Student: The target is a DUF5703 family protein from Propionibacteriaceae: MSGAEFEVGQINLPRWVTNKQVQRVLTDQAEHGGWELMRLRQYRDGSRQAWLRRKIIKVRPTLYA

The starting nanobody, numbered sequentially along its chain, is: DVQLVESGGGLVQPGGSLRLSCAASGFTVSTAIMGWFRQAPGKEREFIGAIDASDDSTFYAVSVKGRFTISRDNSKNTLYLQMNSLRPEDTAVYYCAAVVIDLSRIRVTEYWGQGTLVTVSS

Tutor: None of these binders has been made or tested, so every structure and binding effect is a prediction.

Student: The starting binder has no reliable pose, so its contacts are unknown. Does R to Q at position 107, in CDR3, strengthen its hold?

Tutor: No, predicted binding stays roughly where it was. Q107 only grazes target I11, and the starting design remains the parent sequence.

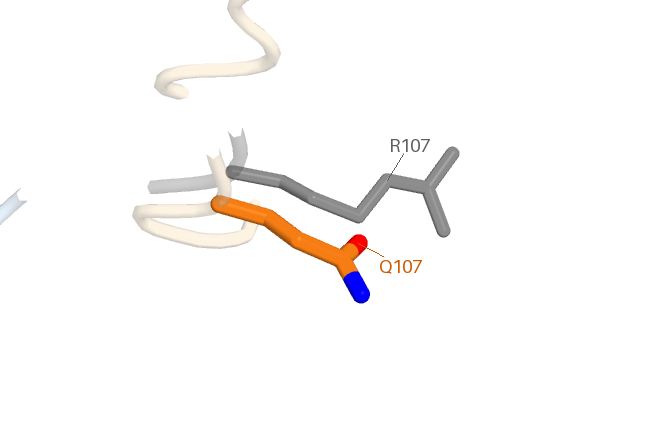
R to Q at position 107, with the old side chain gray and the new orange; target residues, blue in close-ups, are too distant to appear here. Dashes in these pictures mark polar contacts in a single prediction; a bond that most other predictions lack is treated as absent in the text.

Student: Would you expect I to A at position 106, another CDR3 residue without known contacts, to loosen the hold?

Tutor: No, the predicted hold tightens greatly, and this becomes the parent sequence. A106 rests against target W35. The smaller side chain probably lets the loop settle where isoleucine cannot.

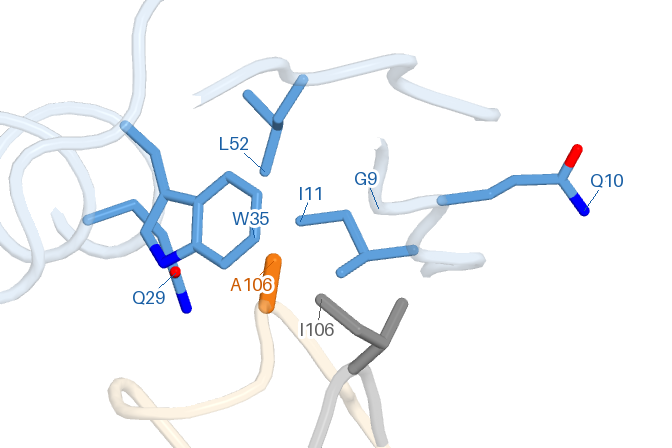
I to A at position 106, with target I11, Q29, W35 and L52.

Student: D52 in CDR2 brushes target Q21. If we make D to N at position 52, do we lose affinity?

Tutor: Yes, predicted affinity falls sharply, and no reliable pose remains. The charge may matter, but that faint contact doesn't explain the loss.

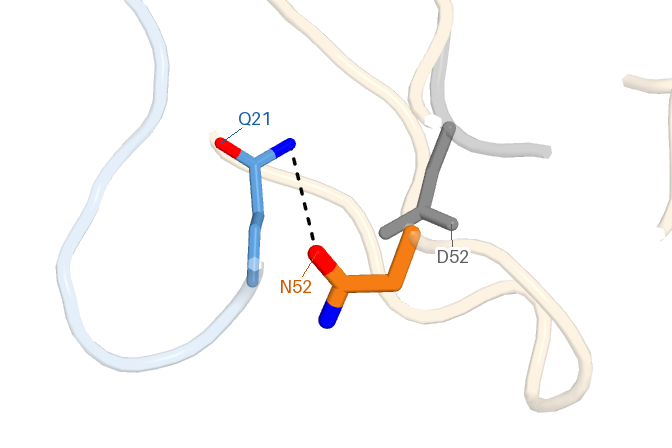
D to N at position 52, beside target Q21.

Student: M34 in CDR1 grazes target W16. What does M to T at position 34 do to binding?

Tutor: Nothing notable; modelled binding holds steady. Threonine is just as marginal to the interface, and the parent sequence keeps methionine.

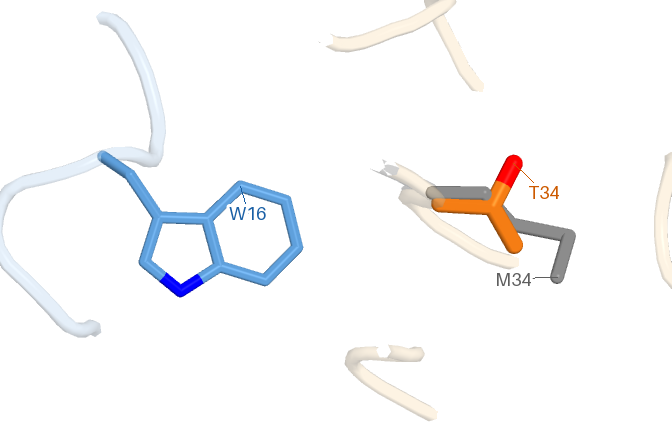
M to T at position 34, near target W16.

Student: V108 in CDR3 lies against target I11 and L13. Does the variant with V to I at position 108 lose or gain affinity?

Tutor: It loses predicted affinity. Isoleucine meets the same two residues, so the contacts give no clear reason; perhaps the extra carbon fits poorly.

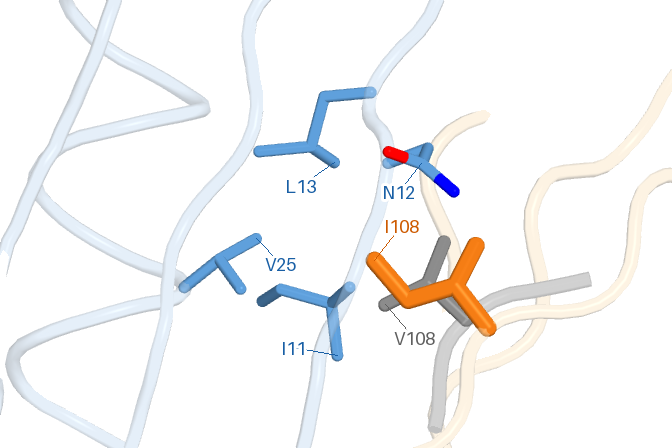
V to I at position 108, with target I11 and L13.

Student: A97 in CDR3 sits against target W16. Does A to Y at position 97 strengthen the hold?

Tutor: No, computed binding gets far weaker, with no dependable pose. A tyrosine ring probably takes the space that the target's tryptophan needs.

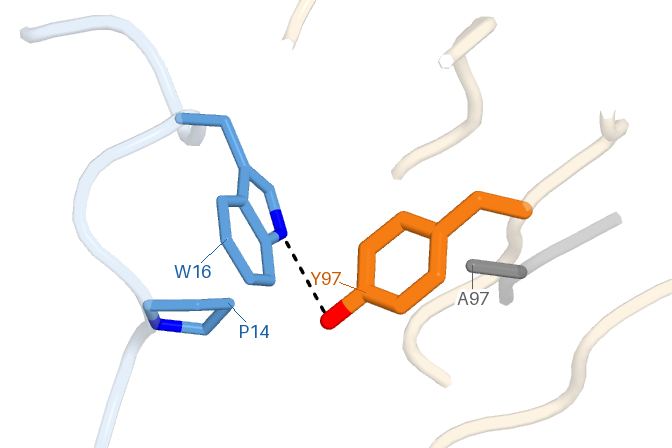
A to Y at position 97, with target P14 and W16.

Student: I51 in CDR2 hardly reaches target Q21. Would you expect I to H at position 51 to loosen the hold?

Tutor: No, the predicted hold is essentially unchanged. Histidine makes equally little contact, and the substitution is not kept.

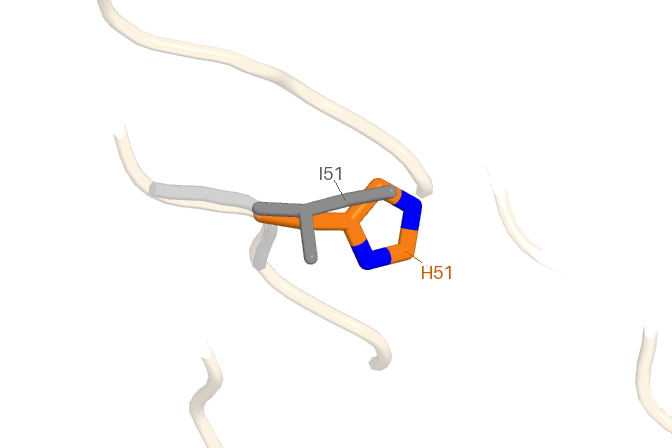
I to H at position 51, with no target residue close enough to show.

Student: I33 in CDR1 nestles against target W16, V17 and Q21. With I to N at position 33, do we lose affinity?

Tutor: Yes, predicted affinity falls steeply, and the binder can no longer be placed reliably. A polar amide likely makes a poor cover for this largely hydrophobic patch.

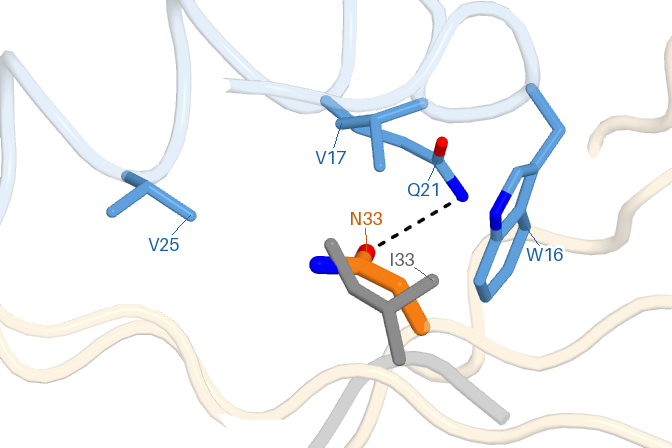
I to N at position 33, with target W16, V17 and Q21.

Student: In CDR2, D55 forms a salt bridge with target K20, and F59 grazes target T18. In CDR3, L103 lies against target D28 and Q29, with a backbone hydrogen bond to target W35. What do D to G at position 55, F to R at position 59 and L to R at position 103 do together?

Tutor: They strengthen predicted binding, giving a new parent sequence. R59 hydrogen-bonds to target W16's backbone and rests on target T18. R103 lies against target D28 and H32, hydrogen-bonding to the latter. G55 has no steady contact, and binder S54 loses its hydrogen bond to target R24. The arginines' polar contacts may outweigh those losses, but no substitution can be credited alone.

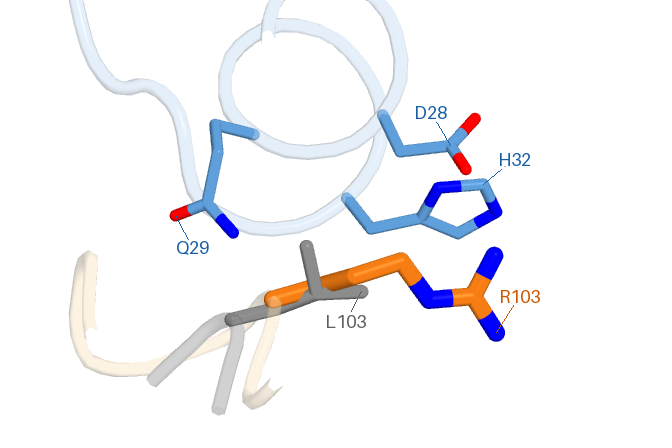
L to R at position 103, with target D28, Q29 and H32.

Student: Beside R103 on target D28 and H32, binder R105 skims target W35. Binder A106 rests on that tryptophan, with a backbone hydrogen bond to target Q29. Does combining R to Q at position 103, R to E at position 105 and A to V at position 106 lose or gain affinity?

Tutor: It loses predicted affinity. Q103 has no stable contact, E105 just reaches target Q29, and V106 meets target G9, Q10, I11, W35 and L52. The backbone hydrogen bonds from binder position 106 to target Q29 and binder S104 to target R54 disappear, suggesting a shifted loop.

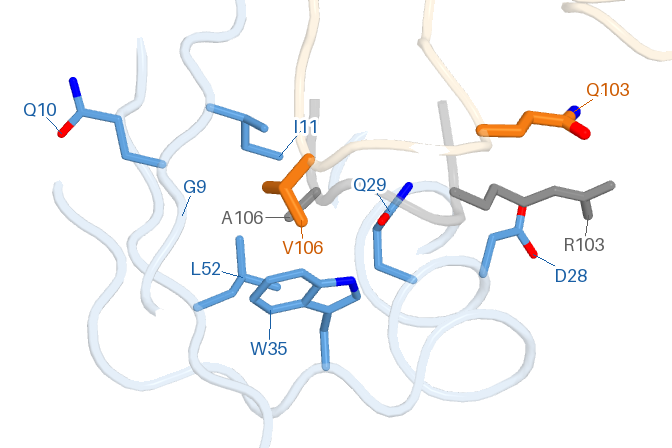
A to V at position 106 and R to Q at position 103, with target D28, Q29 and W35.

Student: Does A to V at position 106 alone, replacing the alanine on target Q29 and W35, strengthen the hold?

Tutor: No, modelled binding gets weaker. Valine makes the same broader contacts, and the same two hydrogen bonds vanish. Its branched bulk seems sufficient to displace the backbone, so touching more residues need not help.

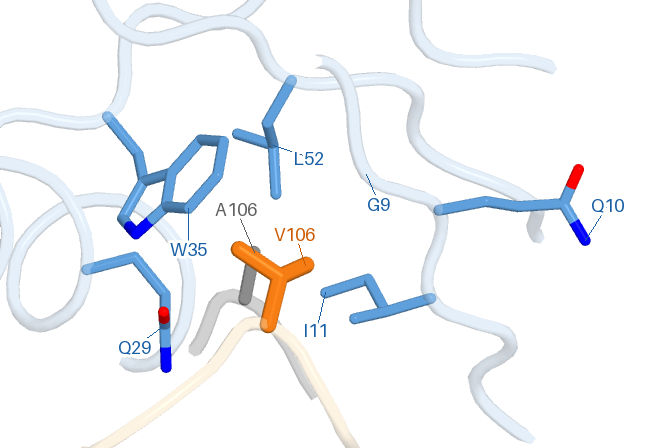
A to V at position 106, with target I11, Q29, W35 and L52.

Student: Take R to F at position 59, R to L at position 103 and A to P at position 106. The old residues contact target W16 and T18, D28 and H32, and Q29 and W35, respectively. Would you expect a looser hold?

Tutor: Yes, the predicted hold loosens greatly. F59 has no lasting contact, L103 rests on target H32, and P106 meets target G9, W35 and L52. Binder S54 regains its bond to target R24, but binder I101 leaves target V25. All three substituted positions lose their hydrogen bonds, a likely cause; proline has no backbone NH to donate.

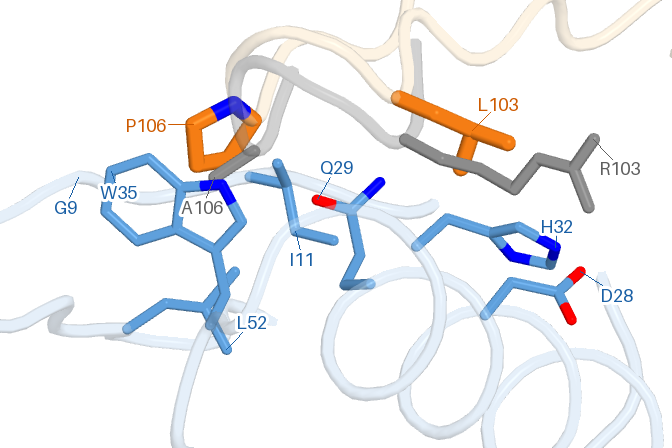
A to P at position 106 and R to L at position 103, with target Q29, H32 and W35.

Student: R105 in CDR3 only skims target W35. If we make R to G at position 105, do we lose affinity?

Tutor: No, we gain predicted affinity, and this becomes the parent sequence. G105 merely brushes target Q29 and W35, but binder R103 gains a backbone hydrogen bond to target Q29, and binder S104 settles against target H32. Glycine's flexibility probably helps its neighbours fit.

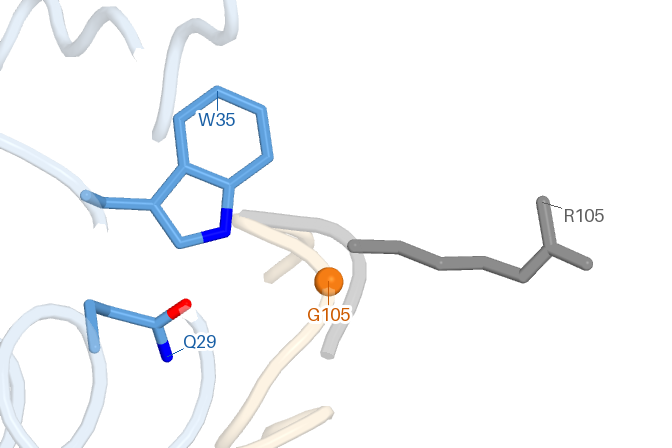
R to G at position 105, with target Q29 and W35.

Student: Binder M34 grazes target W16, and binder V99 contacts target P14, W16 and V17. Binder S104 touches target H32 and makes backbone hydrogen bonds to target W35 and R54. What do M to W at position 34, V to L at position 99 and S to V at position 104 do?

Tutor: They weaken computed binding. W34 stays peripheral, L99 loses target V17, and V104 keeps its backbone bonds but leaves target H32. Binder R59 gains a hydrogen bond to target Q21, while binder A97 loses target W16 and binder R103 its backbone bond to target Q29. Added bulk may disturb the fit, though the individual effects are unresolved.

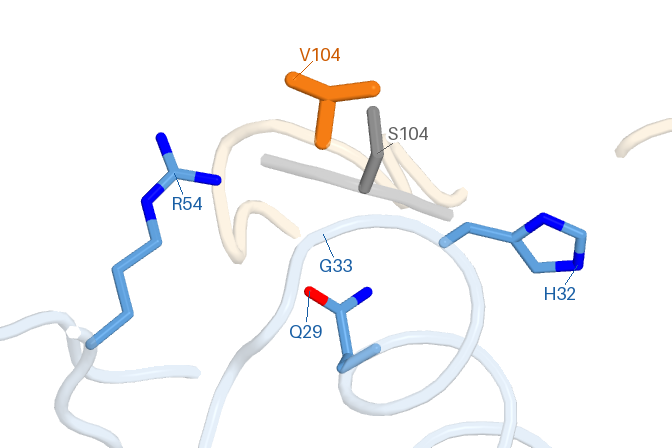
S to V at position 104, with target Q29, H32 and R54.

Student: A50 in CDR2 sits against target W16. Does A to I at position 50 lose or gain affinity?

Tutor: It loses predicted affinity. I50 still touches that tryptophan, but binder I33 loses contact with it and binder R59 loses the bond to its backbone. Although binder D52 now meets target Q21, isoleucine appears to crowd the pocket.

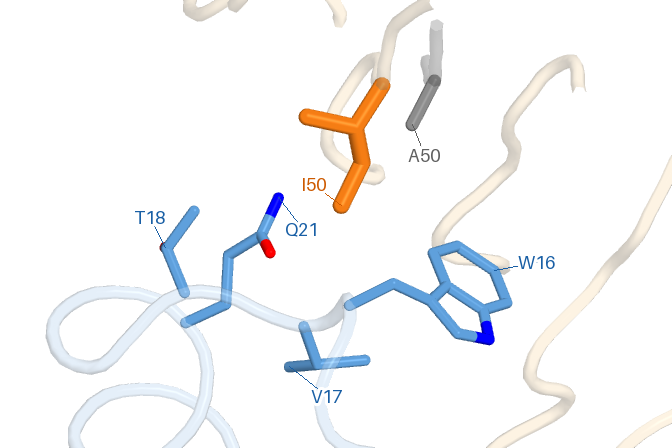
A to I at position 50, with target W16, T18 and Q21.

Student: In CDR3, A98 grazes target W16, I101 rests on target V25, and A106 contacts target Q29 and W35. Does combining A to R at position 98, I to L at position 101 and A to I at position 106 strengthen the hold?

Tutor: No, predicted binding gets far weaker, with no trustworthy pose. Restoring isoleucine at 106 is a plausible cause, given the starting design, but the other substitutions may contribute.

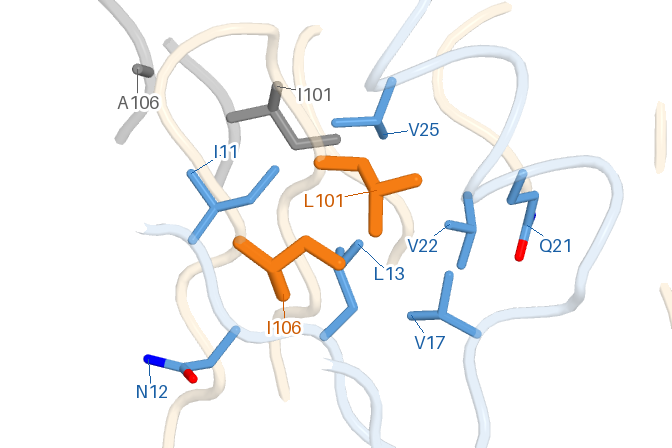
A to I at position 106 and I to L at position 101, overlaid on the parent sequence's pose, with target I11, L13 and V25.

Student: G35 in CDR1 lightly touches target W16. Would you expect G to W at position 35 to loosen the hold?

Tutor: Yes, the modelled hold loosens greatly, and no reliable pose emerges. Glycine's lack of a side chain probably leaves room for target W16.

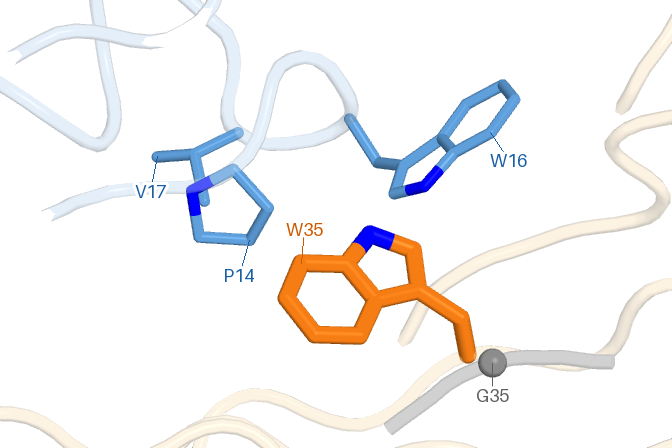
G to W at position 35, with target P14, W16 and V17.

Student: At that same glycine beside target W16, do we lose affinity with G to L at position 35?

Tutor: Yes, predicted affinity falls sharply. L35 contacts target W16, but binder I33, A50 and A97 all lose it. Leucine, too, seems to fill the space that ring needs.

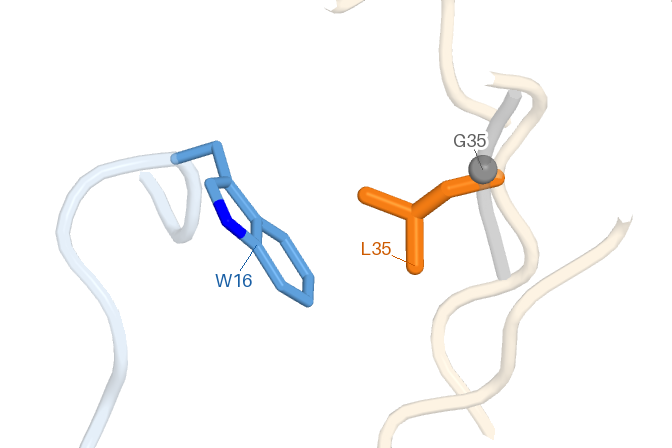
G to L at position 35, beside target W16.

Student: Which design comes out best, and what does this target want?

Tutor: The best, predicted to bind far better than the start, is: DVQLVESGGGLVQPGGSLRLSCAASGFTVSTAIMGWFRQAPGKEREFIGAIDASGDSTRYAVSVKGRFTISRDNSKNTLYLQMNSLRPEDTAVYYCAAVVIDRSGARVTEYWGQGTLVTVSS

It carries D to G at position 55, F to R at position 59, L to R at position 103, R to G at position 105 and I to A at position 106.

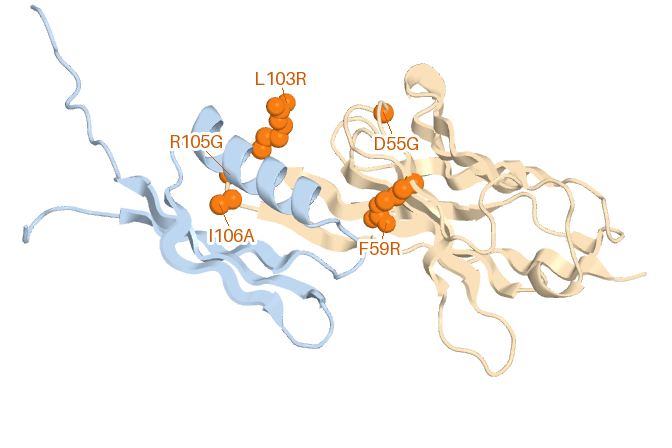
The final complex, with the target pale blue, the binder pale orange and side chains that differ from the start as orange spheres.

Tutor: The predictions favor a roomy hydrophobic pocket around target W16, lined by binder I33, A50, A97, V99 and framework F37 and F47, with hydrogen bonds from binder R59 and E110. Binder positions 50 and 97 do best small, and 35 as glycine.

Along CDR3, they favor hydrophobic I101 on target V25, V108 on target I11 and L13, and R103, which contacts target H32 and forms a salt bridge with target D28. Small G105 and A106 appear to let the loop's backbone hydrogen-bond to target Q29, W35 and R54.

In the binder, they disfavor extra bulk at 35, 50, 97, 106 and 108, and asparagine in place of I33 or D52.